# Changing a minibinder against a midge glutathione transferase

The starting design is a 92-residue minibinder, modelled with two helices lying against a glutathione transferase from Chironomini, a tribe of non-biting midges. Every structure and binding outcome described here comes from computation, and none comes from measurement.

Target sequence: MSPIKLYYSPLSTPSRAILMAIRNMNIDVEVITLDILKGEHRQGEFPKINPRMIVPTLVDDDFVLCESKAILMYLPQKMGMCKGRNLYPKCPKMRALVHQRLLFDSCDFYPTINEIIGMSFGEEAILTVRHKAKLLKALGTMETTFLEGHEFFVGNNPTIADFAFCSSVAMLRELGFNFDEFPNINKWFESMETLKGFNELKAGAQQMGKIVTSKLKNSFSDL

Starting design: MLRDIAWAIEQLIRAMKSDDGDDSPEEIEILFDLLIMLLRPFKNDPKLRKAYKKLLKAVRELRKSVSDGGDDVDELAERLEAAFRELERAKA

Folding the sequences together gives this model.
Amino acid sequence: MSPIKLYYSPLSTPSRAILMAIRNMNIDVEVITLDILKGEHRQGEFPKINPRMIVPTLVDDDFVLCESKAILMYLPQKMGMCKGRNLYPKCPKMRALVHQRLLFDSCDFYPTINEIIGMSFGEEAILTVRHKAKLLKALGTMETTFLEGHEFFVGNNPTIADFAFCSSVAMLRELGFNFDEFPNINKWFESMETLKGFNELKAGAQQMGKIVTSKLKNSFSDL
Amino acid sequence: MLRDIAWAIEQLIRAMKSDDGDDSPEEIEILFDLLIMLLRPFKNDPKLRKAYKKLLKAVRELRKSVSDGGDDVDELAERLEAAFRELERAKA
Repeated sequence: MSPIKLYYSPLSTPSRAILMAIRNMNIDVEVITLDILKGEHRQGEFPKINPRMIVPTLVDDDFVLCESKAILMYLPQKMGMCKGRNLYPKCPKMRALVHQRLLFDSCDFYPTINEIIGMSFGEEAILTVRHKAKLLKALGTMETTFLEGHEFFVGNNPTIADFAFCSSVAMLRELGFNFDEFPNINKWFESMETLKGFNELKAGAQQMGKIVTSKLKNSFSDL
Repeated sequence: MLRDIAWAIEQLIRAMKSDDGDDSPEEIEILFDLLIMLLRPFKNDPKLRKAYKKLLKAVRELRKSVSDGGDDVDELAERLEAAFRELERAKA
């Protein structure tokens, strides 16, 4: 019986979210690291496994799944729950809130971060007022709507939503964004720092942050 | 939040006076959305509710004038700044 495989890069924000979640599920997954700077995701056998040539990609026997949020939803259901944790609650209302938070990360928060990362590989990598305004809007919703009165993004226990946001927030921190005016996010992030796999996630975010900031023409403090 | 509100107001005024911003209309709309969202925590504070309502009204009036191509944009921007200073004083 082949173990579940995760094709992964420490430079991929969504990959880091999956790996940290795995560390908190206490499951045995074979991690296959691809060097995306050398283009390993476009070479060899990987394009035959996933024609989209993206990480993270999960392989469970003959089942291939990409999209980090889908992988986050799949793993708790396949492997069961970690002892003492409910990372993907079964209650319909709680589960709907988890999905809402995951969609917010995918649609309203992470895309601006991903745009900044992507433009650092182009000719003019300049942070704009528009970038900052979009990020402040998303952070404001996280601060006042999702986290006010709660320890985690859905209630007072971690869910798969928290790992997605942890990776996105960690990446944004390494891009030099100032979080001083977001005390609820800061308190939540301190809680995430105590969980298994956080140092591993932070190291990948730091590595990508050094690459991106070395190419940016300005900083958030210039705005 | 007061620092971010002040920043957004400054960027709005700067964008409304600029002739050469390629994405100025979209940037202005994002900044209005940001302002309204940043003000929500003050809505239910009894000490700040009056200042909050004045400031929110000023934001919405300026937004409408900008959308309609009104000639009172400078006057409404001054009202917005004054309403923000009232909120700052009430919070201090």

On the binder's first helix, W7 lies among the target's V129, K132, A133, L136 and L223, while M1, R3 and D4 gather near the target's E181. The second helix sets I30, L34 and M37 along the target helix between R130 and G140. Beside them, the binder's E26 and D33 form salt bridges with the target's R130 and K137.

Each step makes one change to the working design, the best one so far, and is judged against it.

## Step 1: R to A at position 3

R3, at the start of the binder's first helix, rests against the target's E181 and forms a salt bridge with it. Cutting it back to alanine leaves predicted binding about the same. A3 only grazes E181, which suggests that the salt bridge adds little, as is common for charge pairs exposed to water. R3 stays.

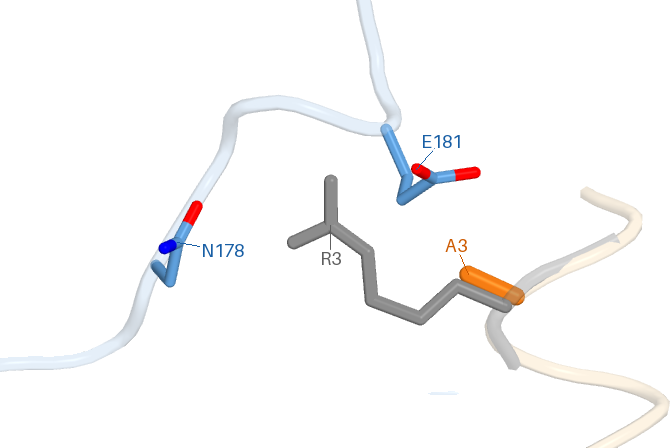
R to A at position 3 beside the target's N178 and E181, with the old side chain in gray, the new one in orange and target residues in blue. Only one of the repeated predictions is pictured each time, with dashes for its possible hydrogen bonds; only those that persist from model to model count as bonds in the text.

## Step 2: L to A at position 2

The binder's L2 makes only glancing contact with the target's E181. With alanine in its place, no real shift in binding is predicted. A2 brushes E181 just as lightly, so the leucine side chain probably has little to offer the interface. The working design keeps L2.

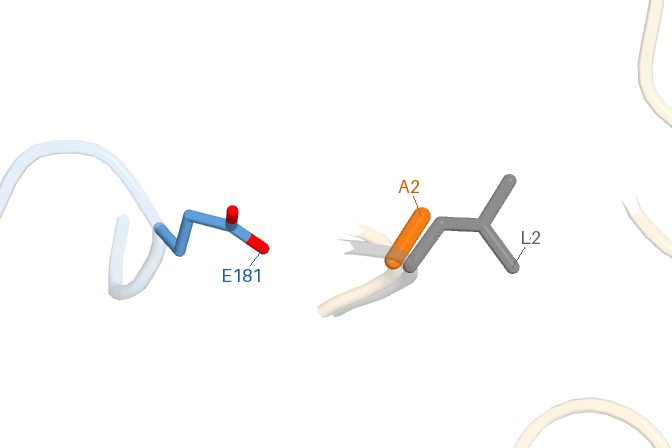
L to A at position 2, shown with the target's E181.

## Step 3: M to H at position 1

M1, at the binder's tip, touches the target's E143 and F182 and hydrogen bonds to E181 through its backbone. Histidine is predicted to bind about equally well. H1 keeps the backbone bond and the F182 contact, and it leans on E181 and bonds to that residue's backbone, but it loses E143. The gains and the loss may cancel, and M1 is retained.

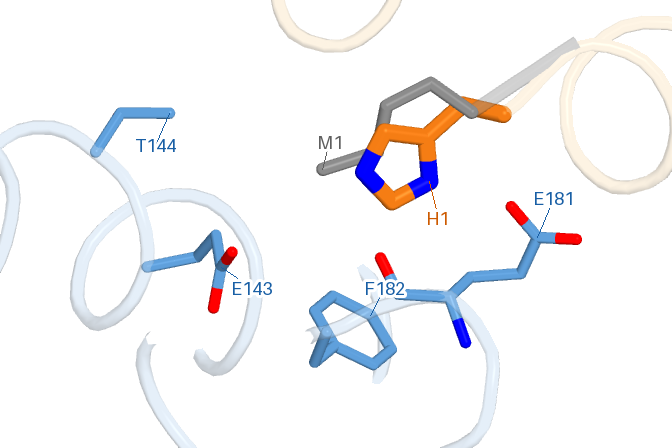
M to H at position 1, with the target's E143, T144, E181 and F182.

## Step 4: L to D at position 34

L34, in the binder's second helix, nestles against the target's A133, L136 and K137. Aspartate here is predicted to weaken binding greatly. The variant cannot be placed on the target with confidence, so its contacts are unknown. A likely cause is that a short, charged side chain cannot cover this largely nonpolar patch and is costly to take out of water. L34 stays.

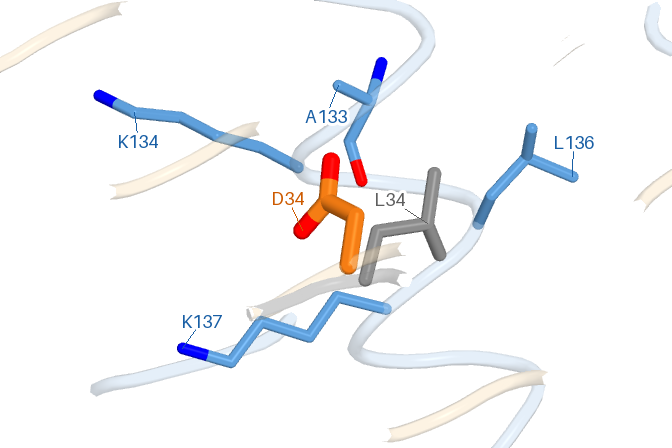
L to D at position 34, with the variant laid onto the earlier design's pose beside the target's A133, K134, L136 and K137.

## Step 5: D to E at position 23

D23 sits in a binder loop and has no consistent contact with the target. Lengthening it to glutamate has no notable effect on predicted binding. E23 carries the same charge and also finds no lasting partner, so the change is dropped.

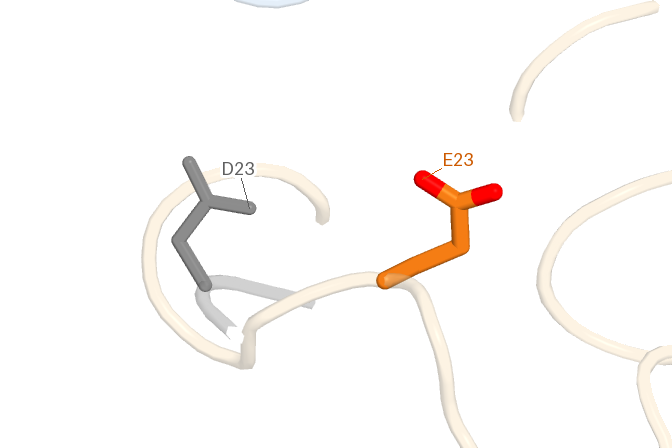
D to E at position 23, with the old binder laid onto the new pose and no target residue near enough to draw.

## Step 6: W to M at position 7

The binder's W7 spreads across the target's V129, K132, A133, L136 and L223, and it hydrogen bonds to the backbone of L223. Replacing it with methionine is predicted to diminish binding sharply, and no reliable bound arrangement emerges. Methionine is hydrophobic too, but it lacks the broad, rigid ring and the ring NH that donates a hydrogen bond. Either loss could matter, and this step does not separate them. W7 is kept.

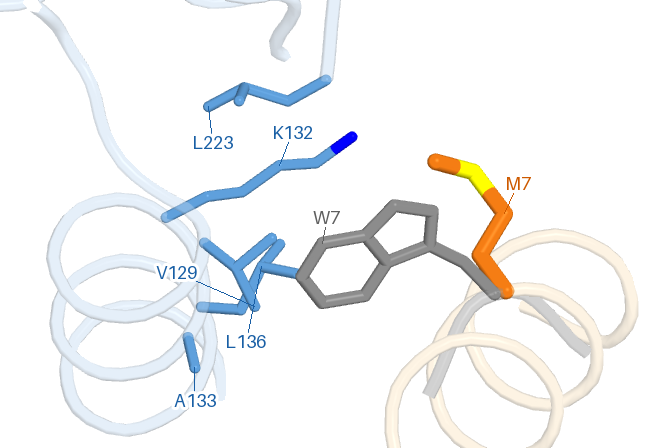
W to M at position 7, with the variant laid onto the earlier design's pose among the target's V129, K132, A133, L136 and L223.

## Step 7: L to I at position 34

Here the binder's L34, which contacts the target's A133, L136 and K137, becomes its isomer isoleucine. The swap is predicted to weaken binding, though less than aspartate does, and the model of the complex is uncertain. Isoleucine has the same size and nonpolar character but branches closer to the backbone, so shape appears to matter as well as chemistry. The leucine remains.

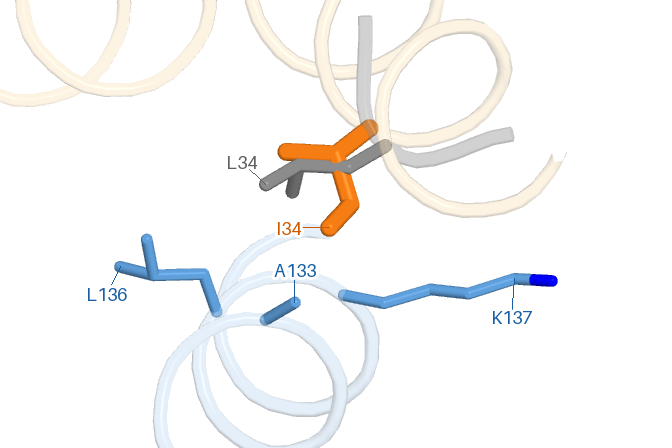
L to I at position 34, shown with the target's A133, L136 and K137.

## Step 8: L to Y at position 34

Tyrosine now replaces the binder's L34 opposite the target's A133, L136 and K137. A large drop in binding is predicted, again without a trustworthy placement on the target. The aromatic ring may be too bulky for the space. Taken together, aspartate, isoleucine and tyrosine suggest a snug nonpolar site suited to leucine's size and shape, and L34 is retained.

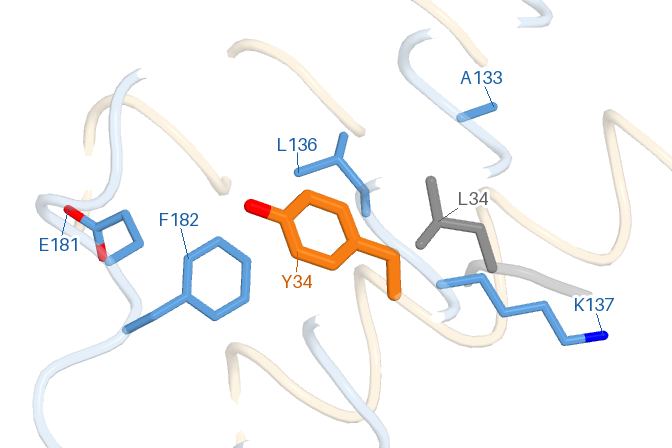
L to Y at position 34, with the target's A133, L136, K137, E181 and F182.

## Step 9: E to A at position 26

E26, early in the binder's second helix, forms a salt bridge with the target's R130. Predicted binding holds roughly level when it becomes alanine. A26 scarcely reaches R130, and the bridge from the binder's R3 to the target's E181 also disappears. Both charge pairs therefore seem dispensable, but with no gain to carry forward, E26 stays.

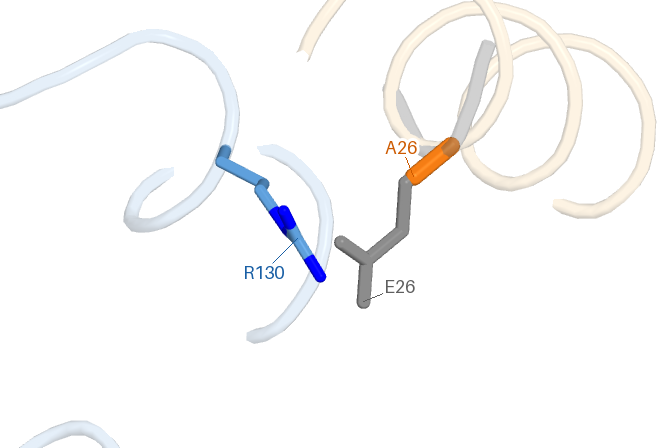
E to A at position 26, beside the target's R130.

## Step 10: R to K at position 3

The binder's R3, salt-bridged to the target's E181, is exchanged for lysine, which is also positive. The change is predicted to be neutral for binding. K3 lies against E181 without forming the bridge, and the binder's D4 comes into contact with E181 too. As with alanine, the position appears tolerant, and the working design is unchanged.

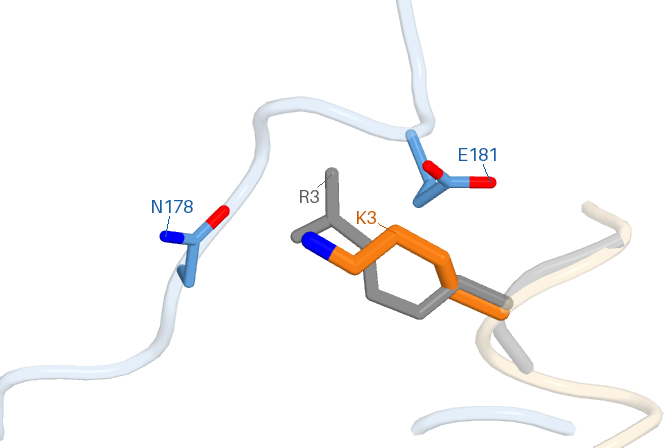
R to K at position 3, shown with the target's N178 and E181.

## Step 11: D to W at position 33

D33, on the binder's second helix, pairs its negative charge with the target's K137. Tryptophan is predicted to diminish binding severely, leaving no dependable model of the complex. The change removes a salt bridge and adds a large ring at once, so lost attraction, crowding or both could be responsible. D33 is kept.

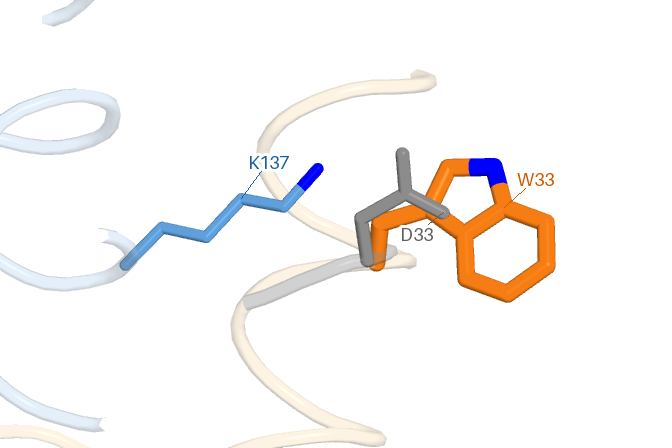
D to W at position 33, next to the target's K137.

## Step 12: D to N at position 4

The binder's D4 touches the target's L136 and sits close to E181, another negative residue. Changing it to asparagine is predicted to boost binding greatly. N4 keeps the L136 contact and hydrogen bonds to E181 through both its side chain and its backbone. Farther away, the binder's D23 now meets the target's R130 in a salt bridge.

The likely explanation is that asparagine, nearly the same shape as aspartate, removes the repulsion and offers an amide that can donate a hydrogen bond to the glutamate. N4 enters the working design.

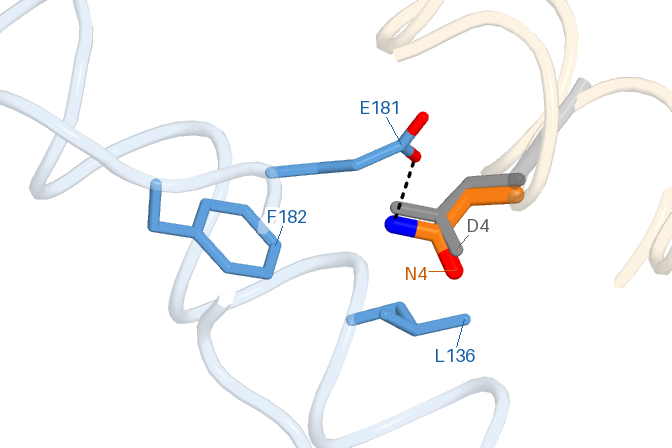
D to N at position 4, with the target's L136, E181 and F182.

## Step 13: I to D at position 30

In the updated working design, I30 on the binder's second helix lies against the target's R130, A133 and K134. Aspartate is predicted to weaken binding. D30 forms a salt bridge with R130 but gives up the isoleucine's packing, and the binder also loses the contacts of D23 with R130 and of E27 with V129. A charge pair seems a poor trade for nonpolar cover here, so I30 stays.

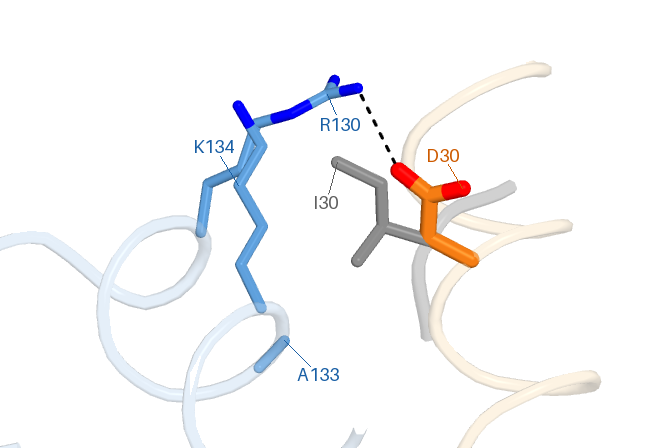
I to D at position 30, among the target's R130, A133 and K134.

## Step 14: I to G at position 30

Glycine removes the side chain with which the binder's I30 meets the target's R130, A133 and K134. This is predicted to diminish binding. G30 holds no persistent contact with the target, and the same D23 and E27 contacts vanish. The loss of nonpolar surface is a plausible cause, and glycine also tends to loosen helices. The change is not adopted.

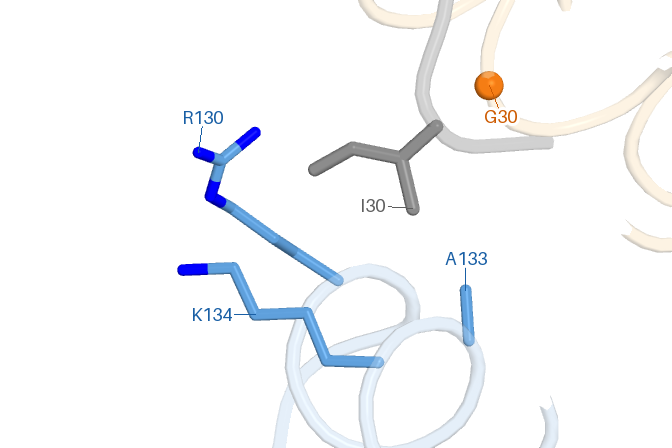
I to G at position 30, shown with the target's R130, A133 and K134.

## Step 15: I to L at position 30

Leucine takes the place of the binder's I30, facing the target's R130, A133 and K134. The exchange is predicted to strengthen binding. L30 rests against A133 and K134, while both it and the binder's D23 lose touch with R130. That D23 bridge is absent from every variant at this position, so its loss is unlikely to decide the outcomes.

The contacts alone do not explain the gain. Leucine keeps the nonpolar bulk that aspartate and glycine lack, and it may fit better or favor the helix more than isoleucine does. L30 joins N4 in the working design.

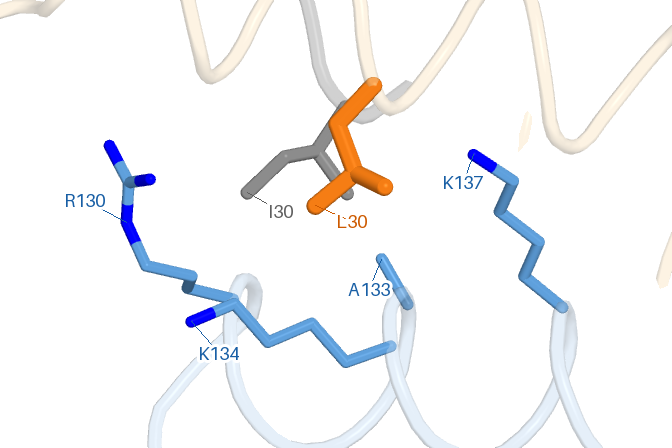
I to L at position 30, with the target's R130, A133, K134 and K137.

## Step 16: M to I at position 37

At this stage M37, on the binder's second helix, touches only the target's G140. Isoleucine is predicted to boost binding. I37 contacts both K137 and G140, the binder's D33 settles against K137, and its R40 reaches the target's T144. Because glycine has no side chain, a compact branched residue may let the two helices lie closer together there. I37 is carried forward.

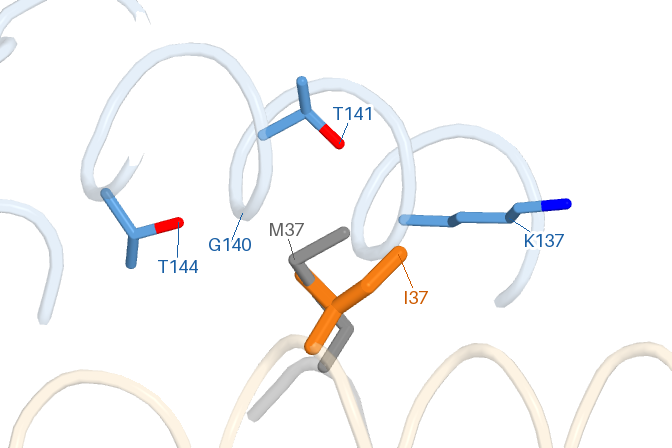
M to I at position 37, beside the target's K137, G140, T141 and T144.

## Step 17: D to E at position 22

D22 lies in a binder loop with no stable partner on the target. With glutamate, predicted binding is essentially unchanged. E22 likewise makes no regular contact, as might be expected of a mild change away from the interface. D22 stays.

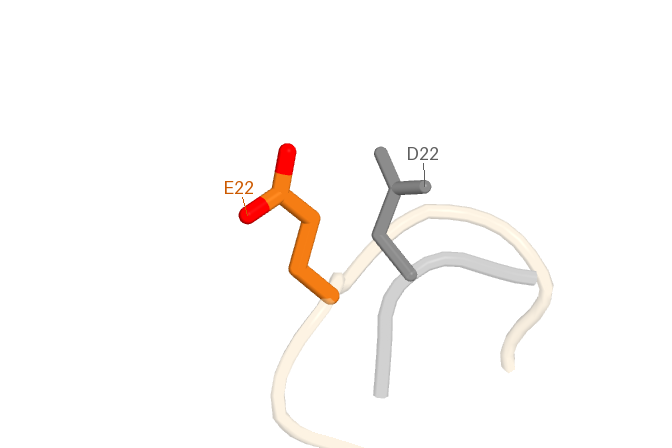
D to E at position 22, where no target residue is close enough to be drawn.

## The resulting design

The best design overall combines D to N at position 4, I to L at position 30 and M to I at position 37.

Final sequence: MLRNIAWAIEQLIRAMKSDDGDDSPEEIELLFDLLIILLRPFKNDPKLRKAYKKLLKAVRELRKSVSDGGDDVDELAERLEAAFRELERAKA

It is predicted to bind far more strongly than the starting design, and its interface is modelled with confidence. The backbone of the binder's first four residues hydrogen bonds to the target's E181, and R3 forms salt bridges with D180 and E181. At the far end of the second helix, the binder's R40 and P41 touch the target's T144, and R40 hydrogen bonds to T145.

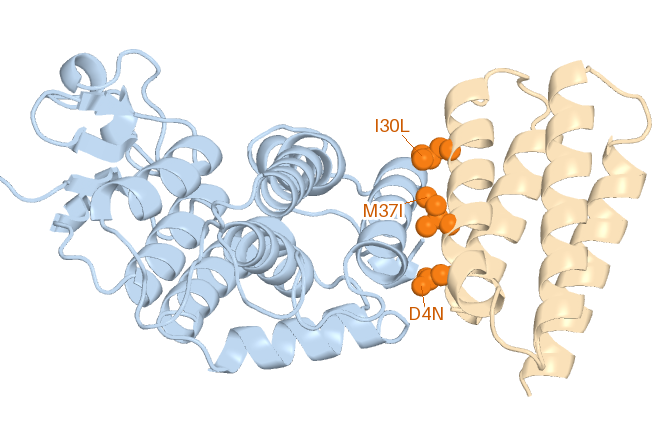
The whole final complex, with the target in pale blue, the binder in pale orange and the side chains that differ from the start as orange spheres.

## What this target wants from a binder

The predictions favor closely fitted nonpolar side chains around the target's A133 and L136. The binder's W7 and L34 appear to carry the interface, with tryptophan's ring reaching across to the target's L223 and leucine preferred over every alternative tried. Leucine at position 30 and isoleucine at position 37 extend this strip along the target helix.

Among polar positions, the predictions favor a neutral hydrogen-bond donor at binder position 4, facing the target's E181, and keeping aspartate at position 33, opposite K137. Binder positions 1, 2, 3, 22, 23 and 26 tolerate the changes tried, including some that remove salt bridges.

The predictions argue against a negative charge at position 4, methionine at 7, aspartate or glycine at 30, tryptophan at 33, and a charged, bulkier or differently branched side chain at 34.